The target is a RidA family protein from Gammaproteobacteria, possibly a single domain of it, and the binder is a 79-residue minibinder.

Target sequence: MVASADDGMQNADSRLITHQTIHQENDAMSEMTRITMPHSAPLYDQLGIVEAIKADNLVFLSGQAGMNDRFEPLPTYEEQCRATFENMKNVLAEAGGTDADIVQIIAYLVDVPTAEEFSGRVMTAFQYFREILPGCRTTSTAIGVTKLAVPGMMLEVQALAIVGG

Starting binder sequence: SSMTPEEKEQQKEKIAGIKFSLKLLDAQIKQLKKQLRRARESGDGGDAEEIAELEAMLERAERNYQEVMEELKEEEAKQ

Folding the sequences together gives this model.
């Protein structure tokens, strides 16, 4: 009675929990692809980071920045803007997406002394965004920060896309 | 060849950025060497393409490291 009842109840709960848990985890992860770019992948693997994750048709992009292949931020803000959005375009293409698929961007800009200068930098970033990703109609936030991860980075932009949306 | 205090501060920041880039390249190189060692130890004929790609990436990363080291030396020489 005790062993049989415990086994039956434990078996029923374990079978139901294990079966449903396995189903839910498998369903949630059945079509997840980690997107890497050859240049950054060895460094990013060391950090546990990938350039993007595609889960079904949702694409989560890591923040993009304007650095060269030596991990040096480009010298000017304008060069960093251009490279940031070119890099975003390339990562999105690797995930099978286009600029029309972007549904959210968050732009992190290193702060500057005045709100007027900051607004000018935001406008410049979006001019490059429109030039390089002209099919995009997205939700947007631009926010000032004190620092970004690499000395000399002035802009970093993260994005979310829905491929085929 | 004197520098203003503002120019010296800008130089310090540039040197710090170059040194940080070298740290990232060093990490990249170490990881590539680890991955290459693992691929060679697997001993699968299907890994030959992976090994060749890792070797090319390592050579490029080491070349990049040397180029950035040269940039550091040039920038430090302006002092």
């Amino acid at each position: 009675m005790v062993a049989s009842a415990d086994d039956g109840m434990q078996n029923a709960d374990s079978r139901l929990i294990t079966h449903q848990t396995i189903h839910q985890e498998n369903d949630a992860m059945s079509e997840m692809t980690r997107i890497t770019m050859p240049h950054s992948a060895p460094l990013y693997d060391q950090l546990g980071i990938v350039e993007a994750i595609k889960a079904d048709n949702l694409v989560f992009l890591s923040g993009q920045a304007g650095m060269n292949d030596r991990f040096e931020p480009l010298p000017t803000y304008e060069e960093q803007c251009r490279a940031t959005f070119e890099n975003m375009k390339n990562v999105l293409a690797e995930a099978g997406g286009t600029d029309a698929d972007i549904v959210q961007i968050i732009a992190y800009l290193v702060d500057v002394p005045t709100a007027e200068e900051f607004s000018g930098r935001v406008m410049t970033a979006f001019q490059y965004f429109r030039e390089i990703l002209p099919g995009c109609r997205t939700t947007s936030t631009a926010i000032g920060v004190t620092k970004l991860a690499v000395p000399g980075m002035m802009l970093e932009v993260q994005a979310l896309a829905i491929v085929g949306g | 060849s004197s520098m203003t205090p503002e120019e010296k501060e800008q130089q310090k920041e540039k040197i710090a950025g170059i040194k940080f880039s070298l740290k990232l390249l060093d990490a990249q190189i170490k990881q590539l060497k680890k991955q290459l060692r693992r691929a060679r130890e697997s001993g699968d004929g299907g890994d030959a393409e992976e090994i060749a790609e890792l070797e090319a990436m390592l050579e490029r990363a080491e070349r990049n490291y040397q180029e950035v080291m040269e940039e550091l030396k040039e920038e430090e020489a302006k002092q």

The site on the target combines a helical stretch (Ala41, Pro42, Leu43, Asp45, Gln46, Leu47) with loops carrying Pro38, His39, Asp69, Arg70, Phe71, Glu72 and Ala149 to Gly152. The starting binder lays its first helix across the site, while its second helix mainly meets the target's Asp69 and Arg70. All structures and effects on binding here are computed, not measured. Each candidate carries replacements in the binder and is compared with the current lead, initially the starting design.

What would you expect F20Y, L25E and Q35H to do to the strength of binding, if anything?

Prediction: Probably weaken it greatly. Binder Leu25 rests against the target's Arg70 and Phe71, whereas Glu25 retains only Phe71. Binder Tyr20 keeps the contacts with target Val150 and Pro151, and His35, like the glutamine before it, only grazes target Asp45. A charge placed against an aromatic ring is a plausible cause, though the replacements are not separated.

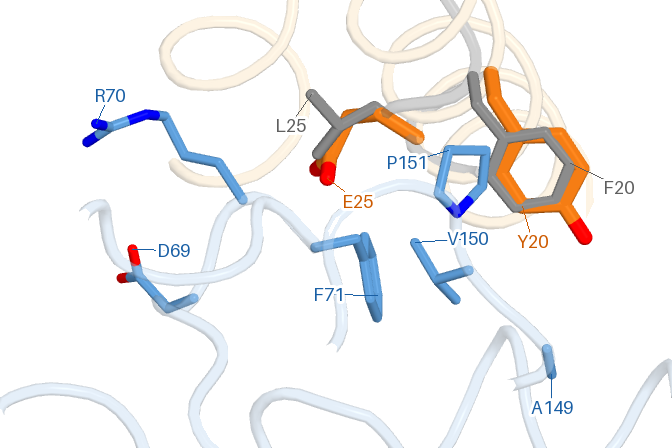
F20Y and L25E, with old side chains gray and new ones orange, near target residues in blue, including Arg70, Phe71, Val150 and Pro151. In every panel, a dashed line is a polar contact in that particular model; only those that persist from model to model count as bonds in the text.

Would you keep the candidate with Q28H, Q35R and R60K, or drop it?

Prediction: Keep it; modelled binding improves. Binder His28 still touches target Pro42 and Phe71, adds Leu43, and moves its hydrogen bond from the backbone of His39 to that of Leu43. Binder Arg35 reaches target Pro42 and forms a salt bridge with Asp45, while binder Lys60 pairs with target Asp69 where arginine had no stable partner. Both fuller packing and matched charges may help. This candidate becomes the current lead.

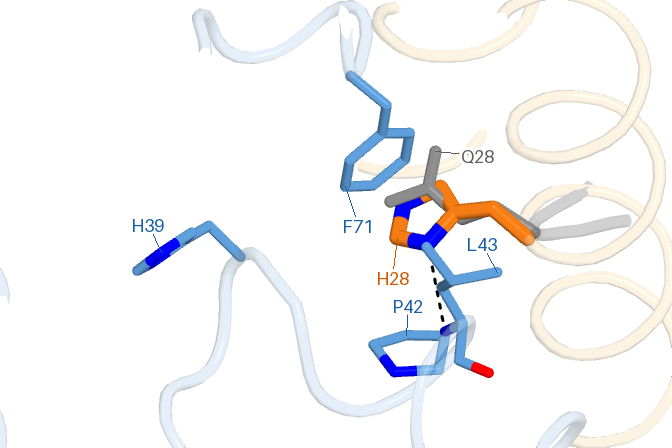
Q28H among target His39, Pro42, Leu43 and Phe71.

How do A16V and V68W affect the binder's affinity for the target?

Prediction: Computed affinity decreases sharply. In the current lead, Ala16 skims target Pro151 and Val68 lies against target Arg70. The candidate cannot be placed reliably, so its contacts are unknown. Tryptophan may be too bulky beside Arg70, but that is conjecture.

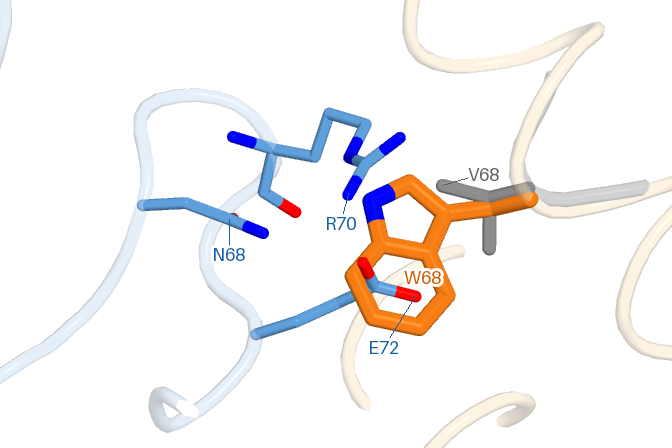
V68W laid onto the earlier design's pose, near target Asn68, Arg70 and Glu72.

If L24S and K60Y are made, does binding suffer?

Prediction: Yes, it is expected to suffer badly. Binder Leu24 sits against target Leu43 and Phe71, and binder Lys60 pairs with target Asp69. No dependable arrangement emerges for the candidate, but a small polar serine and an uncharged tyrosine presumably give up both the hydrophobic packing and the salt bridge.

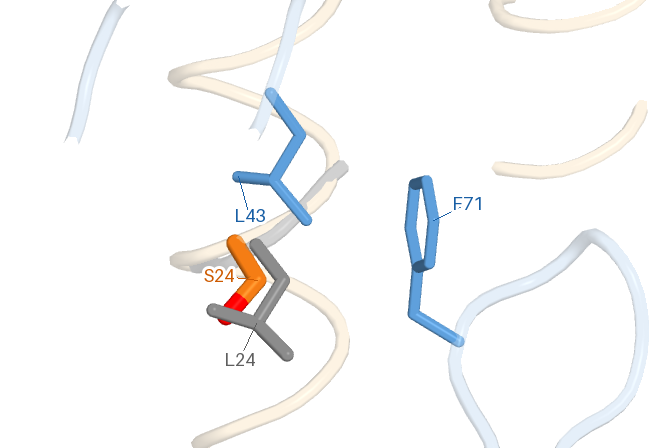
L24S superimposed on the earlier design's pose, beside target Leu43 and Phe71.

If I introduce K60F and E67D, does binding go down?

Prediction: Yes, predicted binding drops steeply. Binder Lys60 and Glu67 form salt bridges with target Asp69 and Arg70, respectively. Phenylalanine has no charge and aspartate has a shorter reach, so both pairings may be lost, although the candidate's placement is too uncertain to tell.

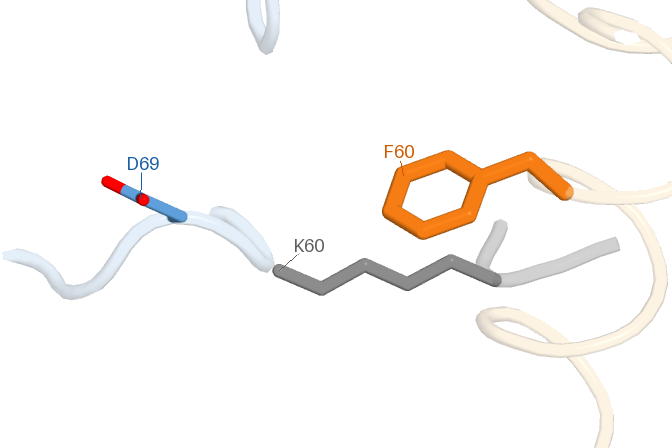
K60F beside target Asp69.

Should the combination of A27L and Q31G be avoided?

Prediction: No, it boosts computed binding. Binder Ala27 touches target Gln46, and Leu27 extends to Leu43 as well. Binder Gly31 gives up glutamine's packing against target Pro42 and Asp45 and its hydrogen bond to Asp45, and binder Met57 leaves Pro42. The added hydrophobic contact may outweigh these losses. Both replacements join the current lead.

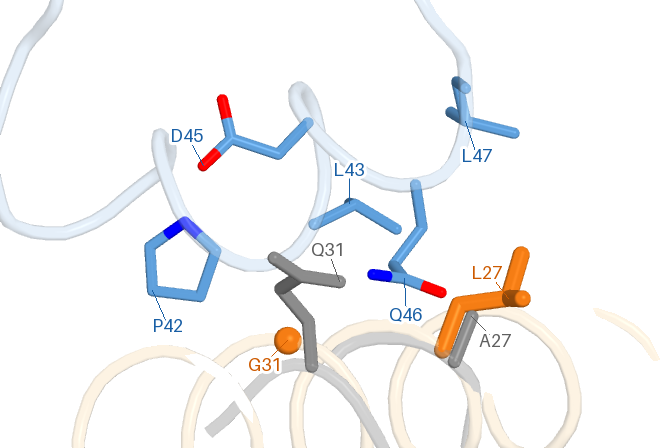
A27L and Q31G facing target Pro42, Leu43, Asp45, Gln46 and Leu47.

What, if anything, would you expect I18K and L32Y to do to binding?

Prediction: Probably strengthen it. Binder Ile18 has no lasting contact, but Lys18 forms a salt bridge with target Glu72, despite lying near the positive Arg70. Binder Tyr32 rests on target Pro42 as leucine did. Hydrogen bonds to the target backbone also shift, binder Ser21 moving from Phe71 to Arg70 and binder His28 from Leu43 to His39. The new charge pair or the broader ring could contribute, and both replacements are carried forward.

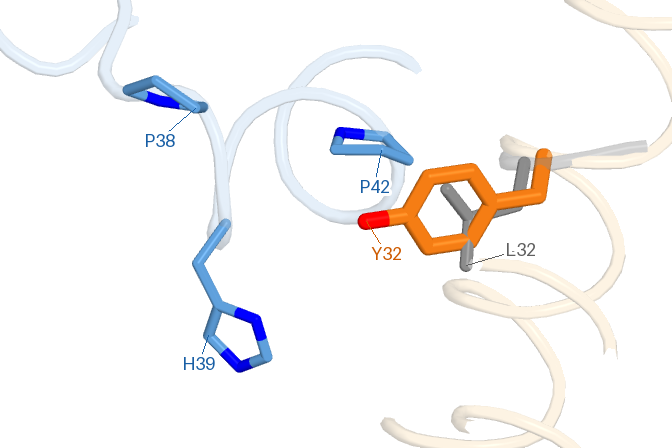
L32Y near target Pro38, His39 and Pro42.

Would you keep or drop a candidate carrying F20S and E53R?

Prediction: Either way; modelled binding hardly shifts. Binder Phe20 covers target Val150 and Pro151, while Ser20 touches only Pro151, which suggests that the ring is dispensable. Binder position 53 makes no stable contact with either side chain. The current lead stays as it is.

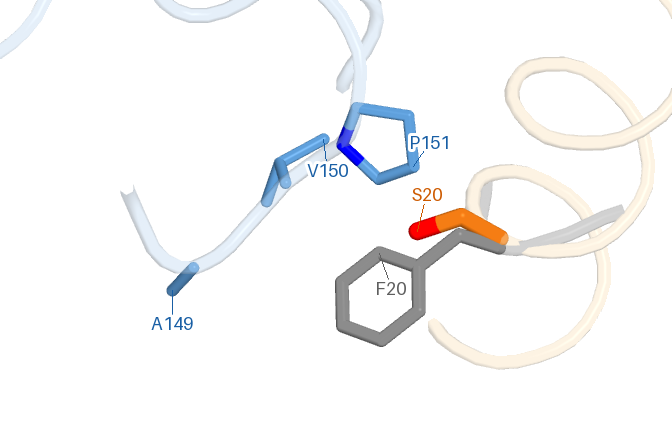
F20S beside target Ala149, Val150 and Pro151.

What is the effect of E9K, E53R and E62Q on affinity?

Prediction: No discernible effect on computed affinity. None of these binder positions engages the target before or after, which probably explains why even reversed charges are tolerated. The replacements are not adopted.

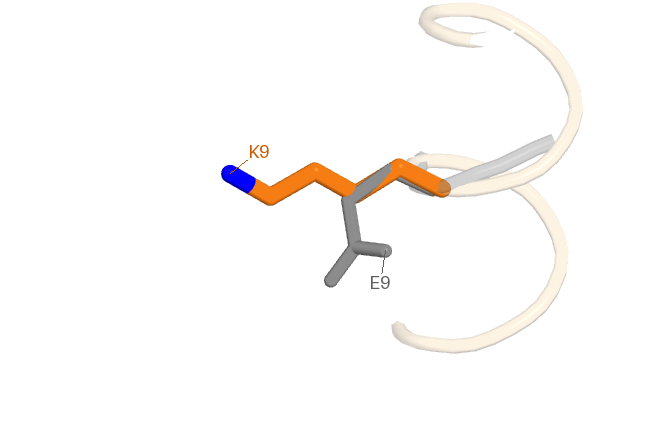
E9K, with no target residue close enough to be drawn.

If L36I and E76Q are made, does binding to the target suffer?

Prediction: No, it is expected to hold steady. Both replacements are chemically modest, and neither the old nor the new side chains hold a contact with the target. The current lead is unchanged.

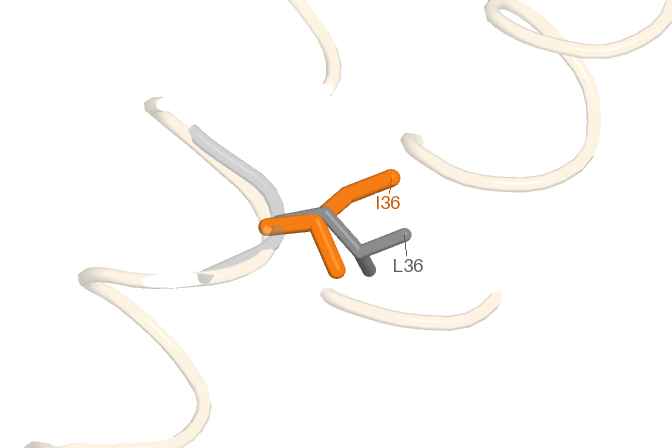
L36I, with no target residue near enough to show.

So if I introduce S21A, G46E and E53R, does binding go down?

Prediction: No, predicted binding stays about level. Binder Ser21 hydrogen-bonds to the backbone of target Arg70, whereas Ala21 merely brushes that loop, so the bond appears to add little. Binder positions 46, in a loop, and 53 remain out of steady contact. Nothing is carried forward.

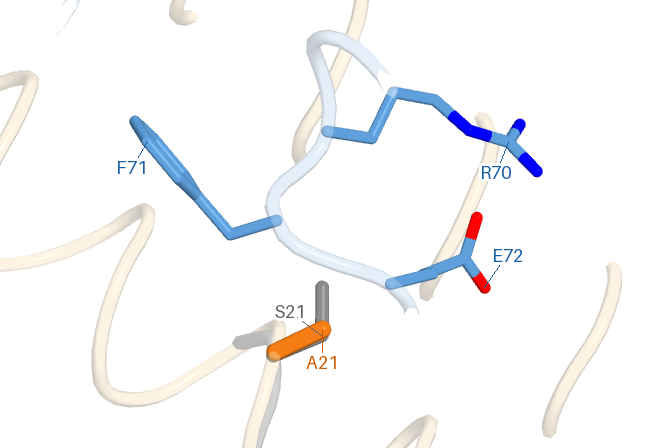
S21A near target Arg70, Phe71 and Glu72.

Should K18D, L25D and K30Q together be avoided?

Prediction: Yes, computed binding drops heavily. Binder Asp18 loses the salt bridge to target Glu72, and Asp25 only grazes target Arg70 where leucine covered Arg70 and Phe71. Nearby, binder Ser21 loses its hydrogen bond and binder Leu24 comes away from target Leu43 and Phe71. Binder position 30 remains marginal beside target Gln46. As with L25E, an acid at position 25 seems ill suited to this hydrophobic patch, though the charge reversal at 18 may share the blame.

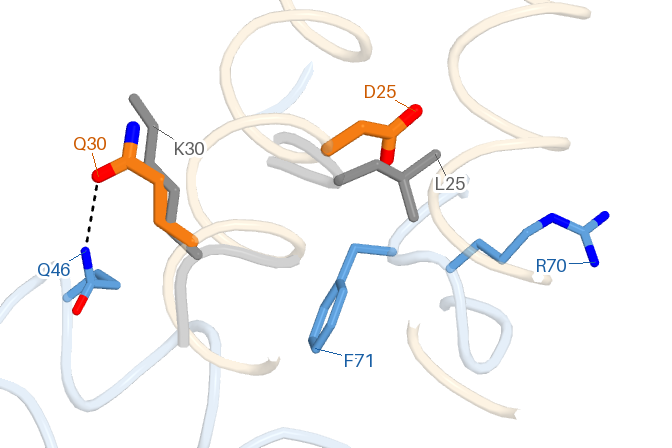
L25D and K30Q with target Gln46, Arg70 and Phe71.

What would you expect H28I and E71Y to do to binding strength?

Prediction: Probably weaken it severely. Binder Ile28 keeps target Leu43 and Phe71 but loses Pro42 and the hydrogen bond to the His39 backbone, which its side chain cannot make. Binder Tyr71 gives up glutamate's salt bridge with target Arg70, and the binder's Leu25 and Leu27 also lose packing. Either polar interaction may help seat the helices.

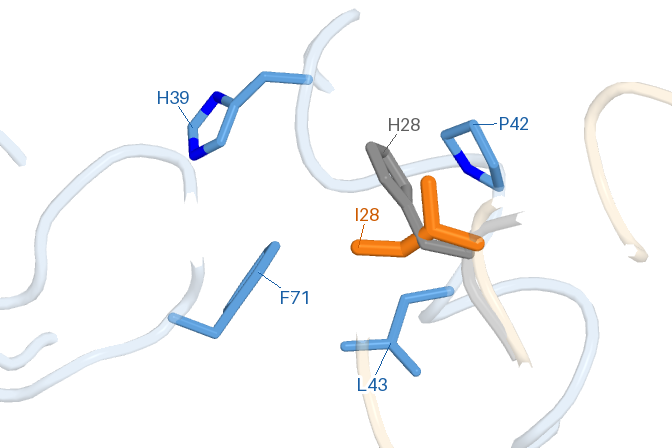
H28I among target His39, Pro42, Leu43 and Phe71.

Would you keep the candidate with E53R and M57Q, or drop it?

Prediction: Either way; modelled binding is much the same. Binder Met57 touches target Pro38 and Pro42 in the starting design but has no stable contact in the current lead, so there is probably little to lose. Neither Gln57 nor Arg53 in the binder gains one, and the current lead stands.

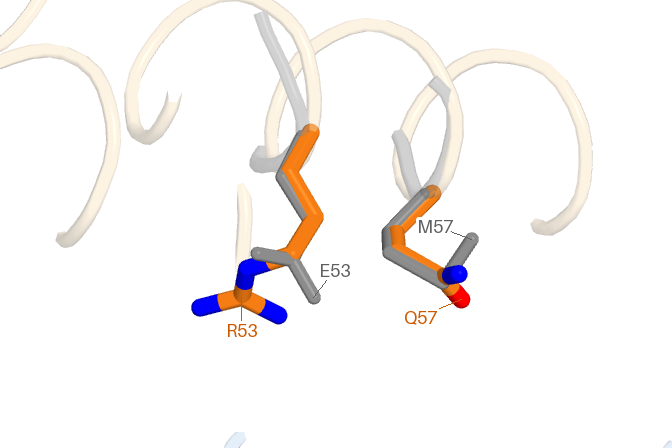
E53R and M57Q, with no target residue within drawing range.

How does affinity respond to A16F, F20P and L27S?

Prediction: Computed affinity decreases greatly. In the current lead, Ala16 and Phe20 meet the target's Pro151 loop, and Leu27 nestles against target Leu43, Gln46 and Leu47. The candidate has no trustworthy placement from which to read contacts. Proline could distort the first helix, phenylalanine could crowd the loop, and serine would offer little hydrophobic surface.

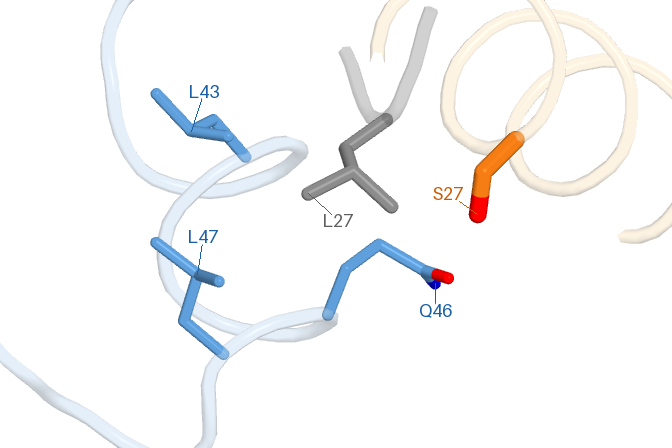
L27S laid onto the earlier design's pose, beside target Leu43, Gln46 and Leu47.

If E13Q, G31N and E67M are made, does binding suffer?

Prediction: Yes, it is expected to suffer. Binder Met67 still touches target Arg70 but cannot form glutamate's salt bridge, and binder Glu71 loses its own bridge to that arginine. Binder Asn31 gains packing against target Pro42 and Gln46 and a hydrogen bond to Gln46, while binder position 13 loses a faint contact with target Pro151 and Gly152. The lost charge pairing plausibly outweighs the gains.

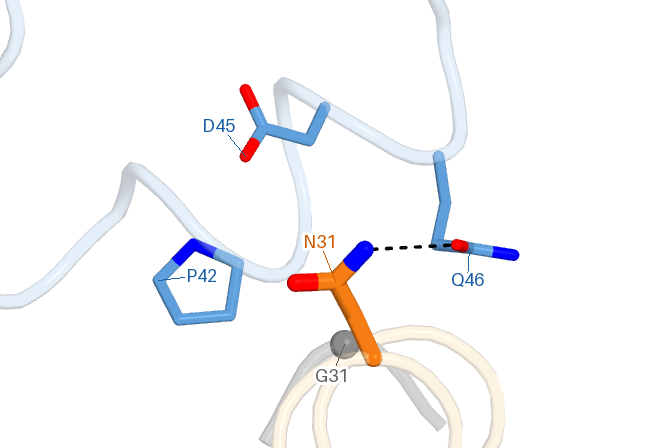
G31N near target Pro42, Asp45 and Gln46.

If I introduce F20K, L24A and K60R, does binding go down?

Prediction: Yes, predicted binding drops. Binder Ala24 retains target Phe71 but no longer reaches Leu43. Binder Arg60 only skims target Asp69 where lysine formed a salt bridge, and binder Glu67 loses its bridge to target Arg70. Since binder Lys20 still lies against target Val150 and Pro151, positions 24 and 60 are the likelier causes.

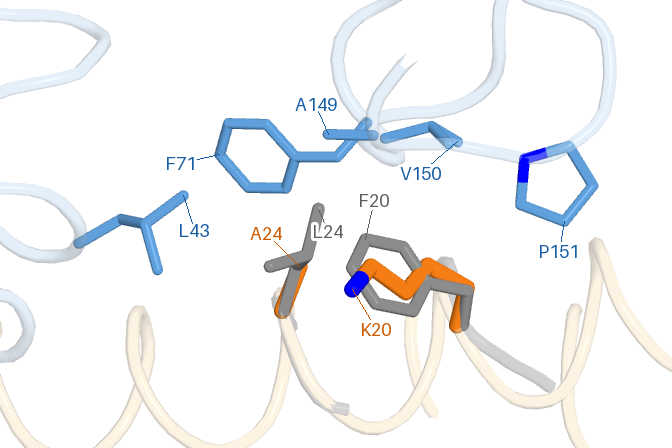
F20K and L24A with target Leu43, Phe71, Val150 and Pro151.

Should the pairing of H28I and K30N be avoided?

Prediction: Yes, computed binding falls sharply. Binder Ile28 keeps contact with target Pro42, Leu43 and Phe71 but lacks the hydrogen bond to His39. Binder Leu25 parts from target Phe71, and binder Leu27 from target Gln46 and Leu47. Binder position 30 only brushes Gln46 either way, so H28I, shared with an earlier steep decline, is the probable cause.

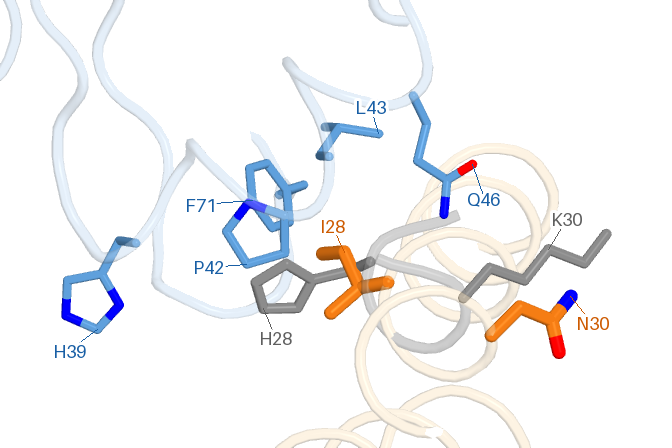
H28I and K30N near target His39, Pro42, Leu43, Gln46 and Phe71.

The best design overall carries I18K, A27L, Q28H, Q31G, L32Y, Q35R and R60K. It is predicted to bind far better than the starting design, and its interface is modelled with confidence.

Final binder sequence: SSMTPEEKEQQKEKIAGKKFSLKLLDLHIKGYKKRLRRARESGDGGDAEEIAELEAMLEKAERNYQEVMEELKEEEAKQ

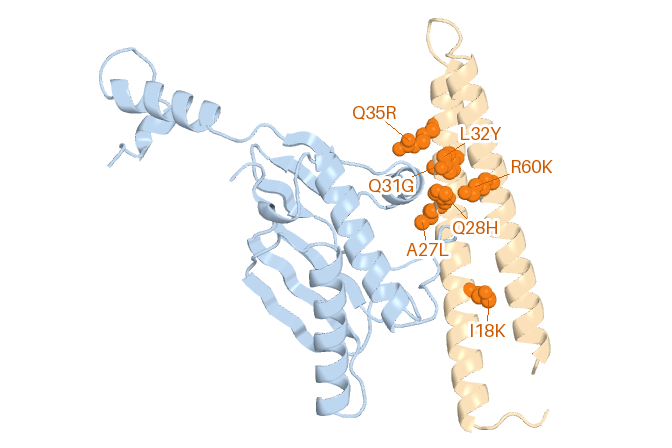
The whole final complex, with the target pale blue, the binder pale orange and the side chains that differ from the start as orange spheres.

The predictions favor a first helix that covers the target's Leu43 and Phe71 with leucines at binder positions 24, 25 and 27. Beside them, position 28 appears to need a side chain that both packs and hydrogen-bonds to the target backbone, as histidine does, while binder Tyr32 rests on target Pro42. Around this core, they favor complementary charges: binder Arg35 for target Asp45, binder Lys60 for target Asp69, binder Lys18 for target Glu72, and binder Glu67 and Glu71 for target Arg70.

They disfavor candidates with an acid at binder position 25, a small side chain at 24, isoleucine at 28, or broken salt bridges from 60 and 67. Extra bulk at 16 or 68 and proline within the first helix are also suspect, though less well explained. The ring at 20, the hydroxyl at 21 and the tested positions outside the interface appear to matter little. Because every candidate combines replacements, each preference at an individual position remains an inference.